Mutations in a minibinder against a PadR domain

A tyrosine projected from one helix of the target, just beyond an alanine and a glycine that left the neighbouring surface low and its backbone accessible. Around it lay a second tyrosine, a glutamate and a basic loop. The target was a transcription regulator PadR N-terminal domain-containing protein, and the binder was a 67-residue minibinder. Nothing here was measured; the structures and the effects on binding were all predicted.

Target sequence: MKRNKHLPLTETTYYILLALFEEAHGYAIMQKVEEMSGGDVRIAAGTMYGAIENLLKQKWIKSIPSDDRRRKVYIITETGKEIVELETNRLRKLLNTANQLGFGGDSYDKV

Starting binder: SPPYEGISEEGLEDMYYAVLEIMEDAGVSDETIDEYKRLAQKYKDAKDYAMYLRVSEKYEAAADALQ

A model of the two together, with the target as the first chain:
């Protein structure tokens, strides 16, 4: 199976997509990413909107109608969910390799 | 077309409103919020998107420091 040409995702892109499994506006996305990452990832607004622009062009997210015209609301698309699944599988393979070498909390024989 | 570093004018405006929300939630004074609005508008009017982004980053960082 060939790797998707859009992978790997940046960590920022991956977190933004995860945050948008439920609809959210820009500031809410930033808050969700910080919370999900345990404080390890704090996205600046400019970086986040640069990523949003790319995700919209790829059609991995879409804007949806909202009552507050100054708070555009986004949600992940089915194509975006497919990309998240592919990246998650890529990361799982990396973790499995590390586990075989004795890292990551699970022990395996190294044969 | 994006006018600066892959962000469209619409994206920069959306960013601007997000920075305002961050500043309001952080408890930034009305005086400081008004100064950001003035500077952001000045740079937007001049189509100086590099400075528009930089001033937004500066005020966002200052708001973050209050939390």

That tyrosine was Y49, and the binder's first helix met it with D14, M15 and A18. Farther along, binder E21, I22 and D25 gathered around target Y27. The same helix faced the target's basic loop, R70 to K72, while E60 and D64 on the binder's third helix reached target A45 and R42, respectively. Each variant was made from the best design at that point, the working design, and compared with it.

When I7→L was introduced into the starting binder, predicted binding improved. In the loop before the first helix, isoleucine had rested on target G50, whereas leucine lay against target Y49 and E53. The backbone of binder G11 gained a hydrogen bond to E53, although binder M15 lost contact with Y49. Moving the side chain's branch outward may have let the loop settle better. This variant became the working design.

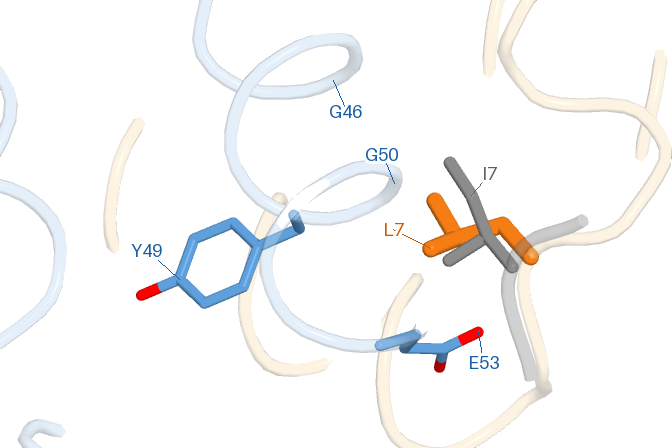
I7→L, with the old side chain in gray, the new one in orange, and target G46, Y49, G50 and E53 in blue. Throughout, dashed lines are the polar contacts of just the one model drawn; only those that persist from model to model count as bonds in the text.

The M15→W variant's engagement with the target was predicted to fade sharply. Methionine, on the first helix, had covered target A45 and G46; with tryptophan, the binder could not be placed reliably. A rigid indole may fit this shallow patch less readily than a flexible chain does.

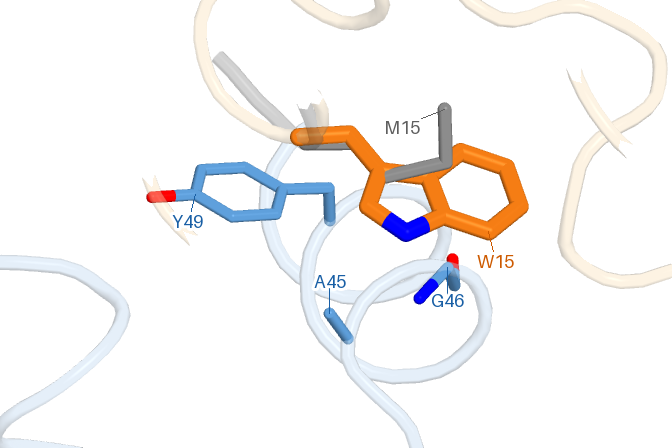
M15→W beside target A45, G46 and Y49.

The binder was next changed by E21→I, and a large loss of predicted binding followed. The glutamate had hydrogen-bonded to target H25, leaned on Y27 and formed a salt bridge with R71. Isoleucine can supply neither polar interaction, a plausible cause, though no dependable model of the complex emerged to confirm it.

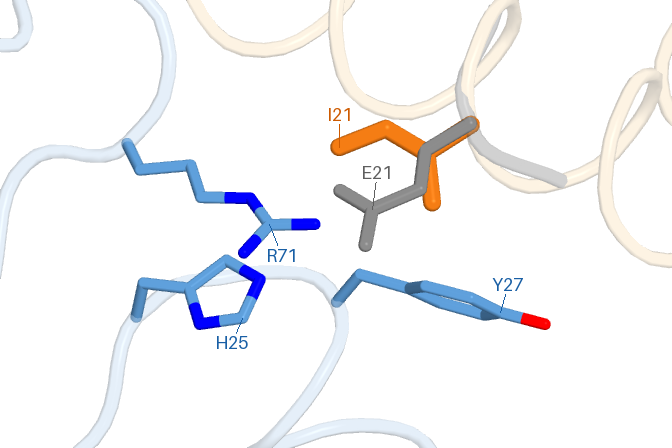
E21→I, laid onto the earlier design's pose, with target H25, Y27 and R71.

The G11→L form was predicted to grip the target far less tightly. Glycine had offered a backbone hydrogen bond to target E53. Leucine reached from the first helix to target Y49, E53 and L56, and the binder shifted. Binder D14 gained hydrogen bonds to Y49 and the target K72 backbone, but binder S8 lost a hydrogen bond to E53, and binder E10 and D14 lost their salt bridges to K72. The added bulk probably pushed the helix out of its seat.

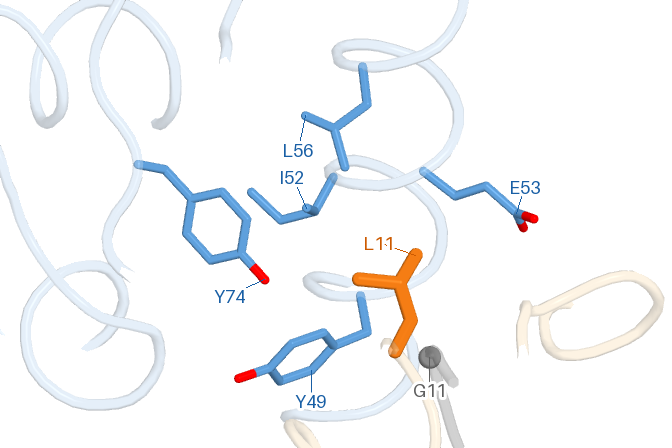
G11→L among target Y49, I52, E53, L56 and Y74.

With E60→V, modelled binding was much looser than in the working design. The glutamate had lain against target A44 and A45 and hydrogen-bonded to the A45 backbone. Valine instead met target Y27 in a displaced complex, where binder M15 had left A45 and G46. This suggested that the backbone bond helped hold the binder in register.

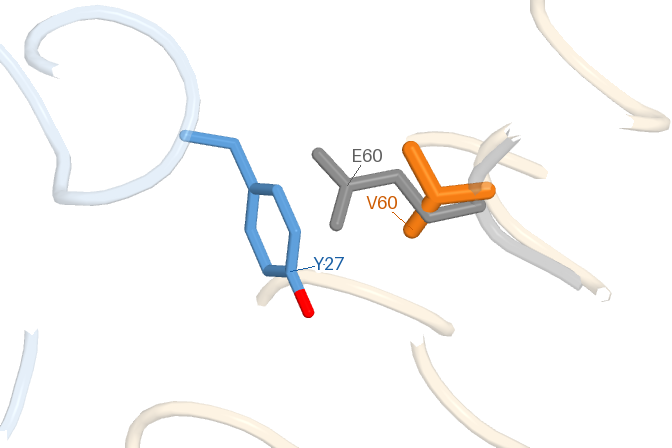
E60→V near target Y27, with the old binder laid onto the new pose.

When S8→H and M15→R were introduced together, predicted binding declined steeply. The loop serine had hydrogen-bonded to target E53 through its side chain and backbone, and the methionine had covered target A45 and G46. No convincing arrangement was found for the variant. Either losing the hydroxyl or putting charge on a nonpolar patch could have been responsible.

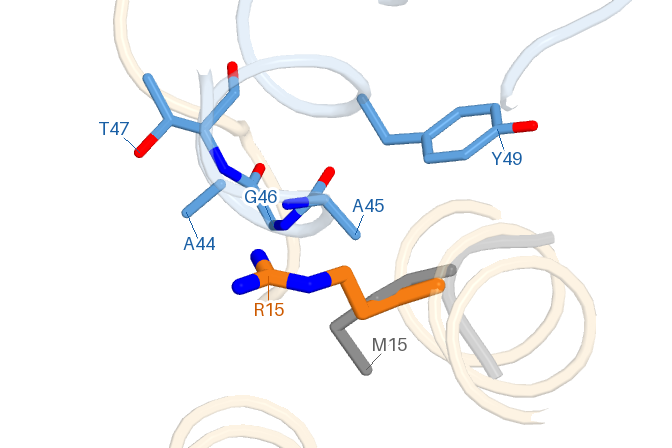
M15→R, laid onto the earlier design's pose, with target A44, A45, G46, T47 and Y49.

The variant carrying E10→K and Y17→E was expected to engage the target much more weakly. On the first helix, E10 had paired with target K72, and Y17 had contacted target R70 and hydrogen-bonded to R69. The new lysine only grazed K72, the new glutamate found no lasting partner, and binder D14 lost its own bridge to K72. Charge repulsion and lost aromatic packing were both plausible, but could not be separated.

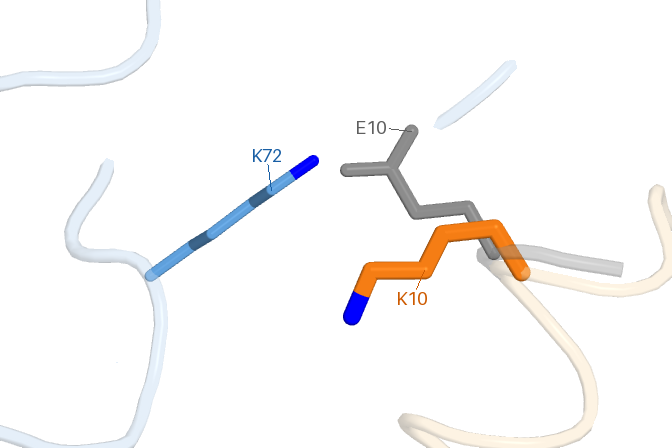
E10→K beside target K72.

The binder was then changed by E60→L, which severely impaired computed binding. Like valine, leucine gave up the contacts with target A44 and the A45 backbone and lay against target Y27 as the binder moved. A longer hydrocarbon apparently could not stand in for the carboxylate either.

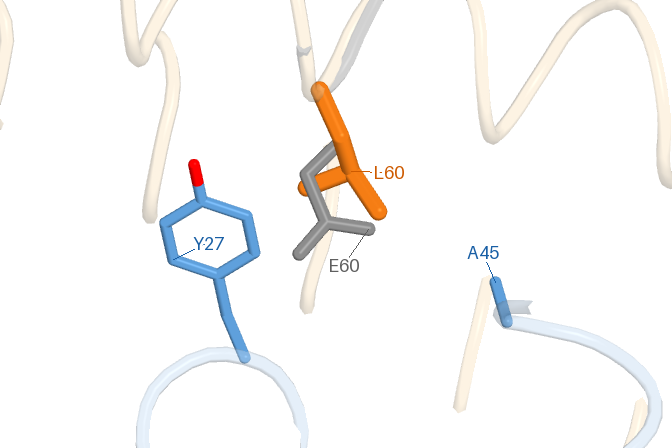
E60→L near target Y27 and A45, with the old binder laid onto the new pose.

The A18→L form was predicted to hold the target about as tightly as the working design. Alanine, midway along the first helix, had just brushed target A45 and Y49. Leucine pressed against both and against target Y27, while binder E21 lost its hydrogen bond to target H25. Gain and loss may have cancelled, and alanine was retained.

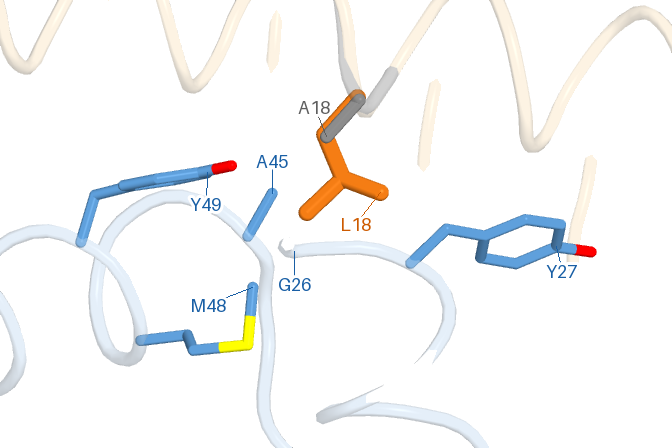
A18→L among target G26, Y27, A45, M48 and Y49.

With Y4→R and E60→I together, the predicted association was far looser. The loop tyrosine had made only glancing contact with target G46, whereas E60 had bonded to the target A45 backbone. The variant had no trustworthy placement. Losing that bond would fit the earlier results at position 60, although the arginine may also have contributed.

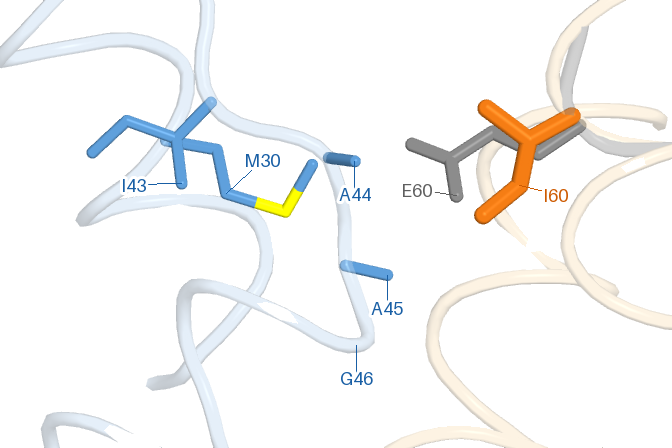
E60→I, laid onto the earlier design's pose, with target M30, I43, A44, A45 and G46.

When E21→W was introduced, predicted binding fell a long way. The glutamate's contacts with target H25, Y27 and R71 gave way to an uncertain complex. As with isoleucine, I would suspect the loss of negative charge beside the basic loop.

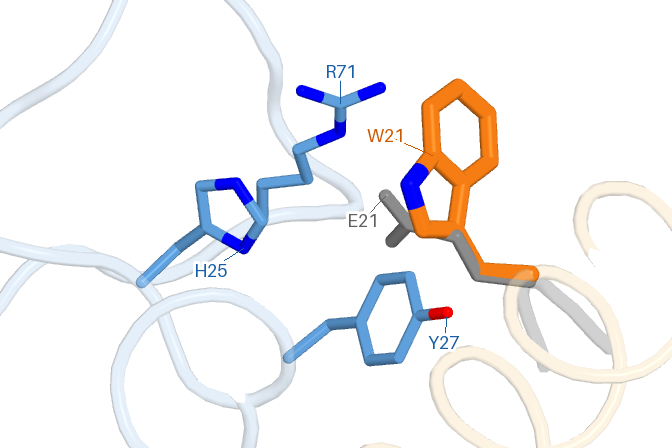
E21→W beside target H25, Y27 and R71.

The variant combining E21→D and I22→Y was predicted to engage the target more strongly. The shorter acid gave up the hydrogen bond to target H25 but stayed against Y27 and formed salt bridges with R70 as well as R71. Isoleucine had touched target Y27 and M30, while tyrosine kept Y27. Binder M15 also regained target Y49, and binder L20 met R70. Better charge pairing may have helped, though neither mutation was tested alone. Both joined L7 in the working design.

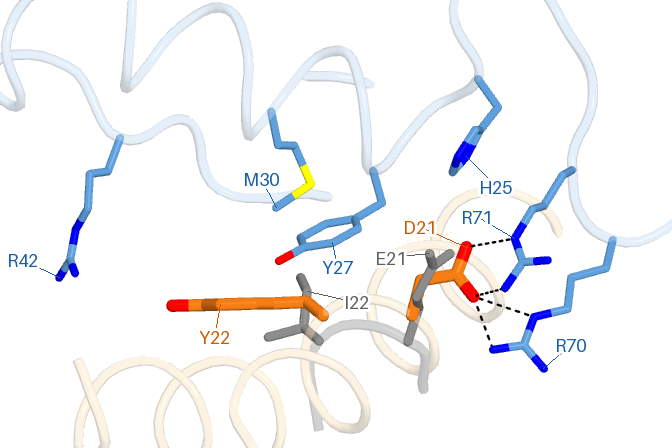
E21→D and I22→Y with target H25, Y27, M30, R42, R70 and R71.

This binder was changed by E10→L and V19→F, and modelled binding suffered greatly. E10 had supplied a salt bridge to target K72, and V19, also on the first helix, had scarcely reached target A45. With no reliable structure for the variant, lost charge and crowding both remained possible causes.

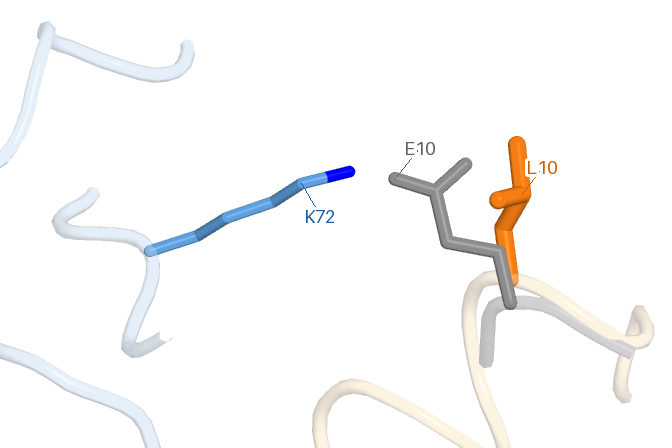
E10→L beside target K72.

The form bearing E10→V and V19→W was predicted to grip far less tightly. It too removed a partner of target K72 and enlarged a residue near target A45, and its position on the target was likewise unresolved. Because the same positions changed together, neither could be singled out.

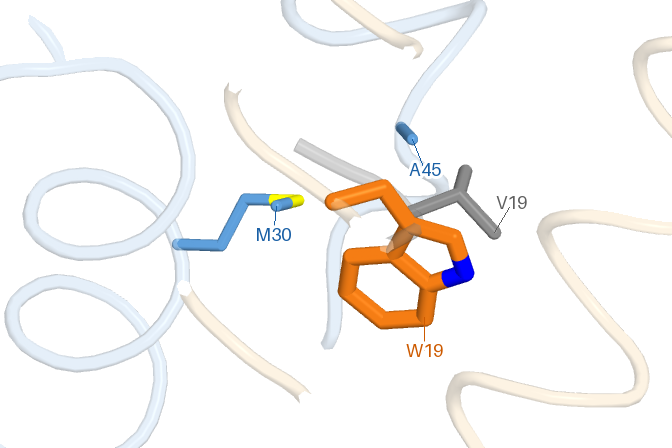
V19→W near target M30 and A45.

With A18→T, computed binding was tighter than in the working design. Alanine had sat at the edge of contact with target G26, Y27, M30 and Y49. Threonine nestled against both tyrosines and hydrogen-bonded to Y49. A small side chain with a hydroxyl seemed well suited to this gap, where leucine had brought no net gain in an earlier background. T18 was carried forward.

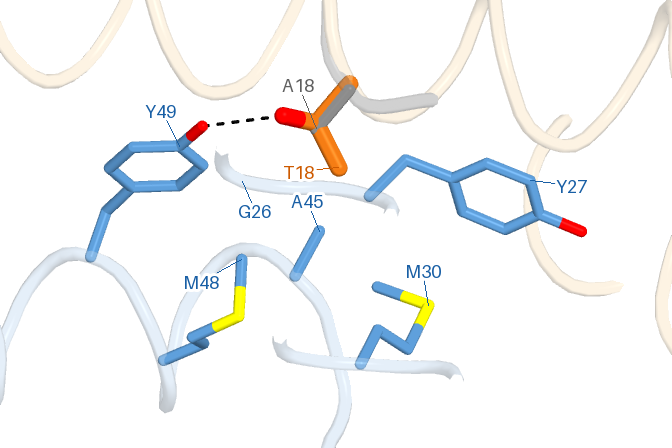
A18→T among target G26, Y27, M30, A45, M48 and Y49.

When M15→W was introduced into this newer working design, predicted binding declined. Tryptophan covered target A45, G46 and Y49, as methionine had, and the differences lay elsewhere. Binder D14 traded its salt bridge with target K72 for hydrogen bonds to Y49 and the K72 backbone, binder G11 lost its bond to target E53, and binder D21 lost its bridge to target R70. The ring was apparently accommodated at the expense of polar contacts along the helix.

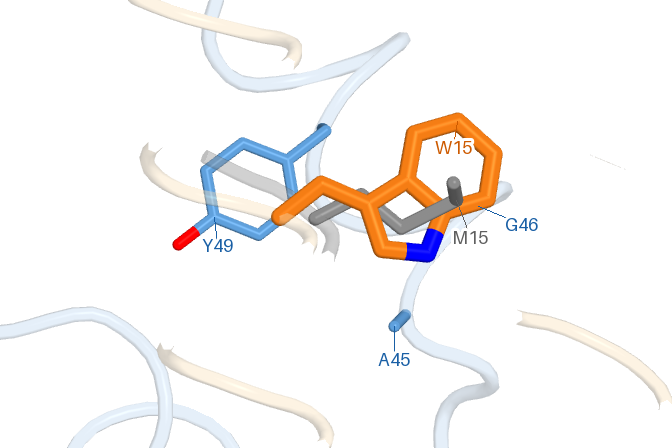
M15→W with target A45, G46 and Y49.

The variant pairing M15→W with Y22→M was expected to engage more weakly. Binder Y22 had by now added a hydrogen bond to target R42 to its contact with Y27; methionine touched target Y27 and M30 without that bond. Tryptophan covered the same patch as before, and the same polar contacts were rearranged, so it could plausibly account for the decline. Neither mutation was kept.

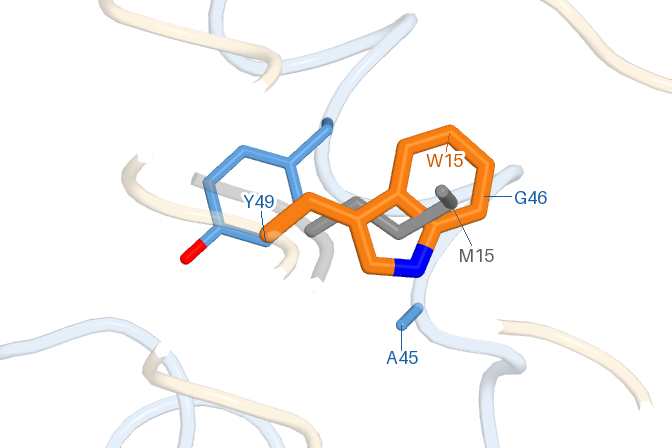
M15→W in the double variant, with target A45, G46 and Y49.

The best design overall carried I7→L, A18→T, E21→D and I22→Y. Its predicted binding was far better than that of the starting binder, and its interface was modelled with confidence.

Final binder: SPPYEGLSEEGLEDMYYTVLDYMEDAGVSDETIDEYKRLAQKYKDAKDYAMYLRVSEKYEAAADALQ

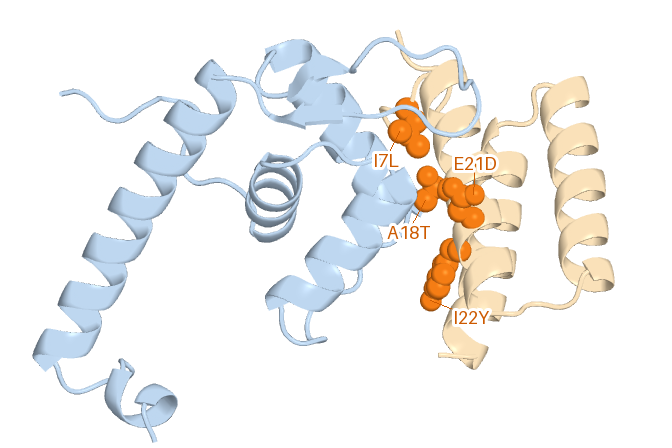
The whole final complex, with the target in pale blue, the binder in pale orange and the side chains that differ from the start as orange spheres.

The predictions favored a helix lying close against target Y49 and Y27. On the binder, that meant leucine at 7 in the preceding loop, glycine at 11, flexible methionine at 15 and a small hydrogen-bonding threonine at 18, with aspartate at 21 and tyrosine at 22 favored as a pair. Acids surrounded this core: binder E10 and D14 faced target K72, D21 faced target R70 and R71, and E60 held the target A45 backbone. Binder S8, Y17, E24, D25 and D64 also made contacts, though none was varied alone. The predictions argued against bulk at 11 or 15, nonpolar replacements at 21 or 60, and removing the acid at 10 while placing a large aromatic at 19. Added packing was generally not favored when it cost the polar contacts that appeared to position the binder.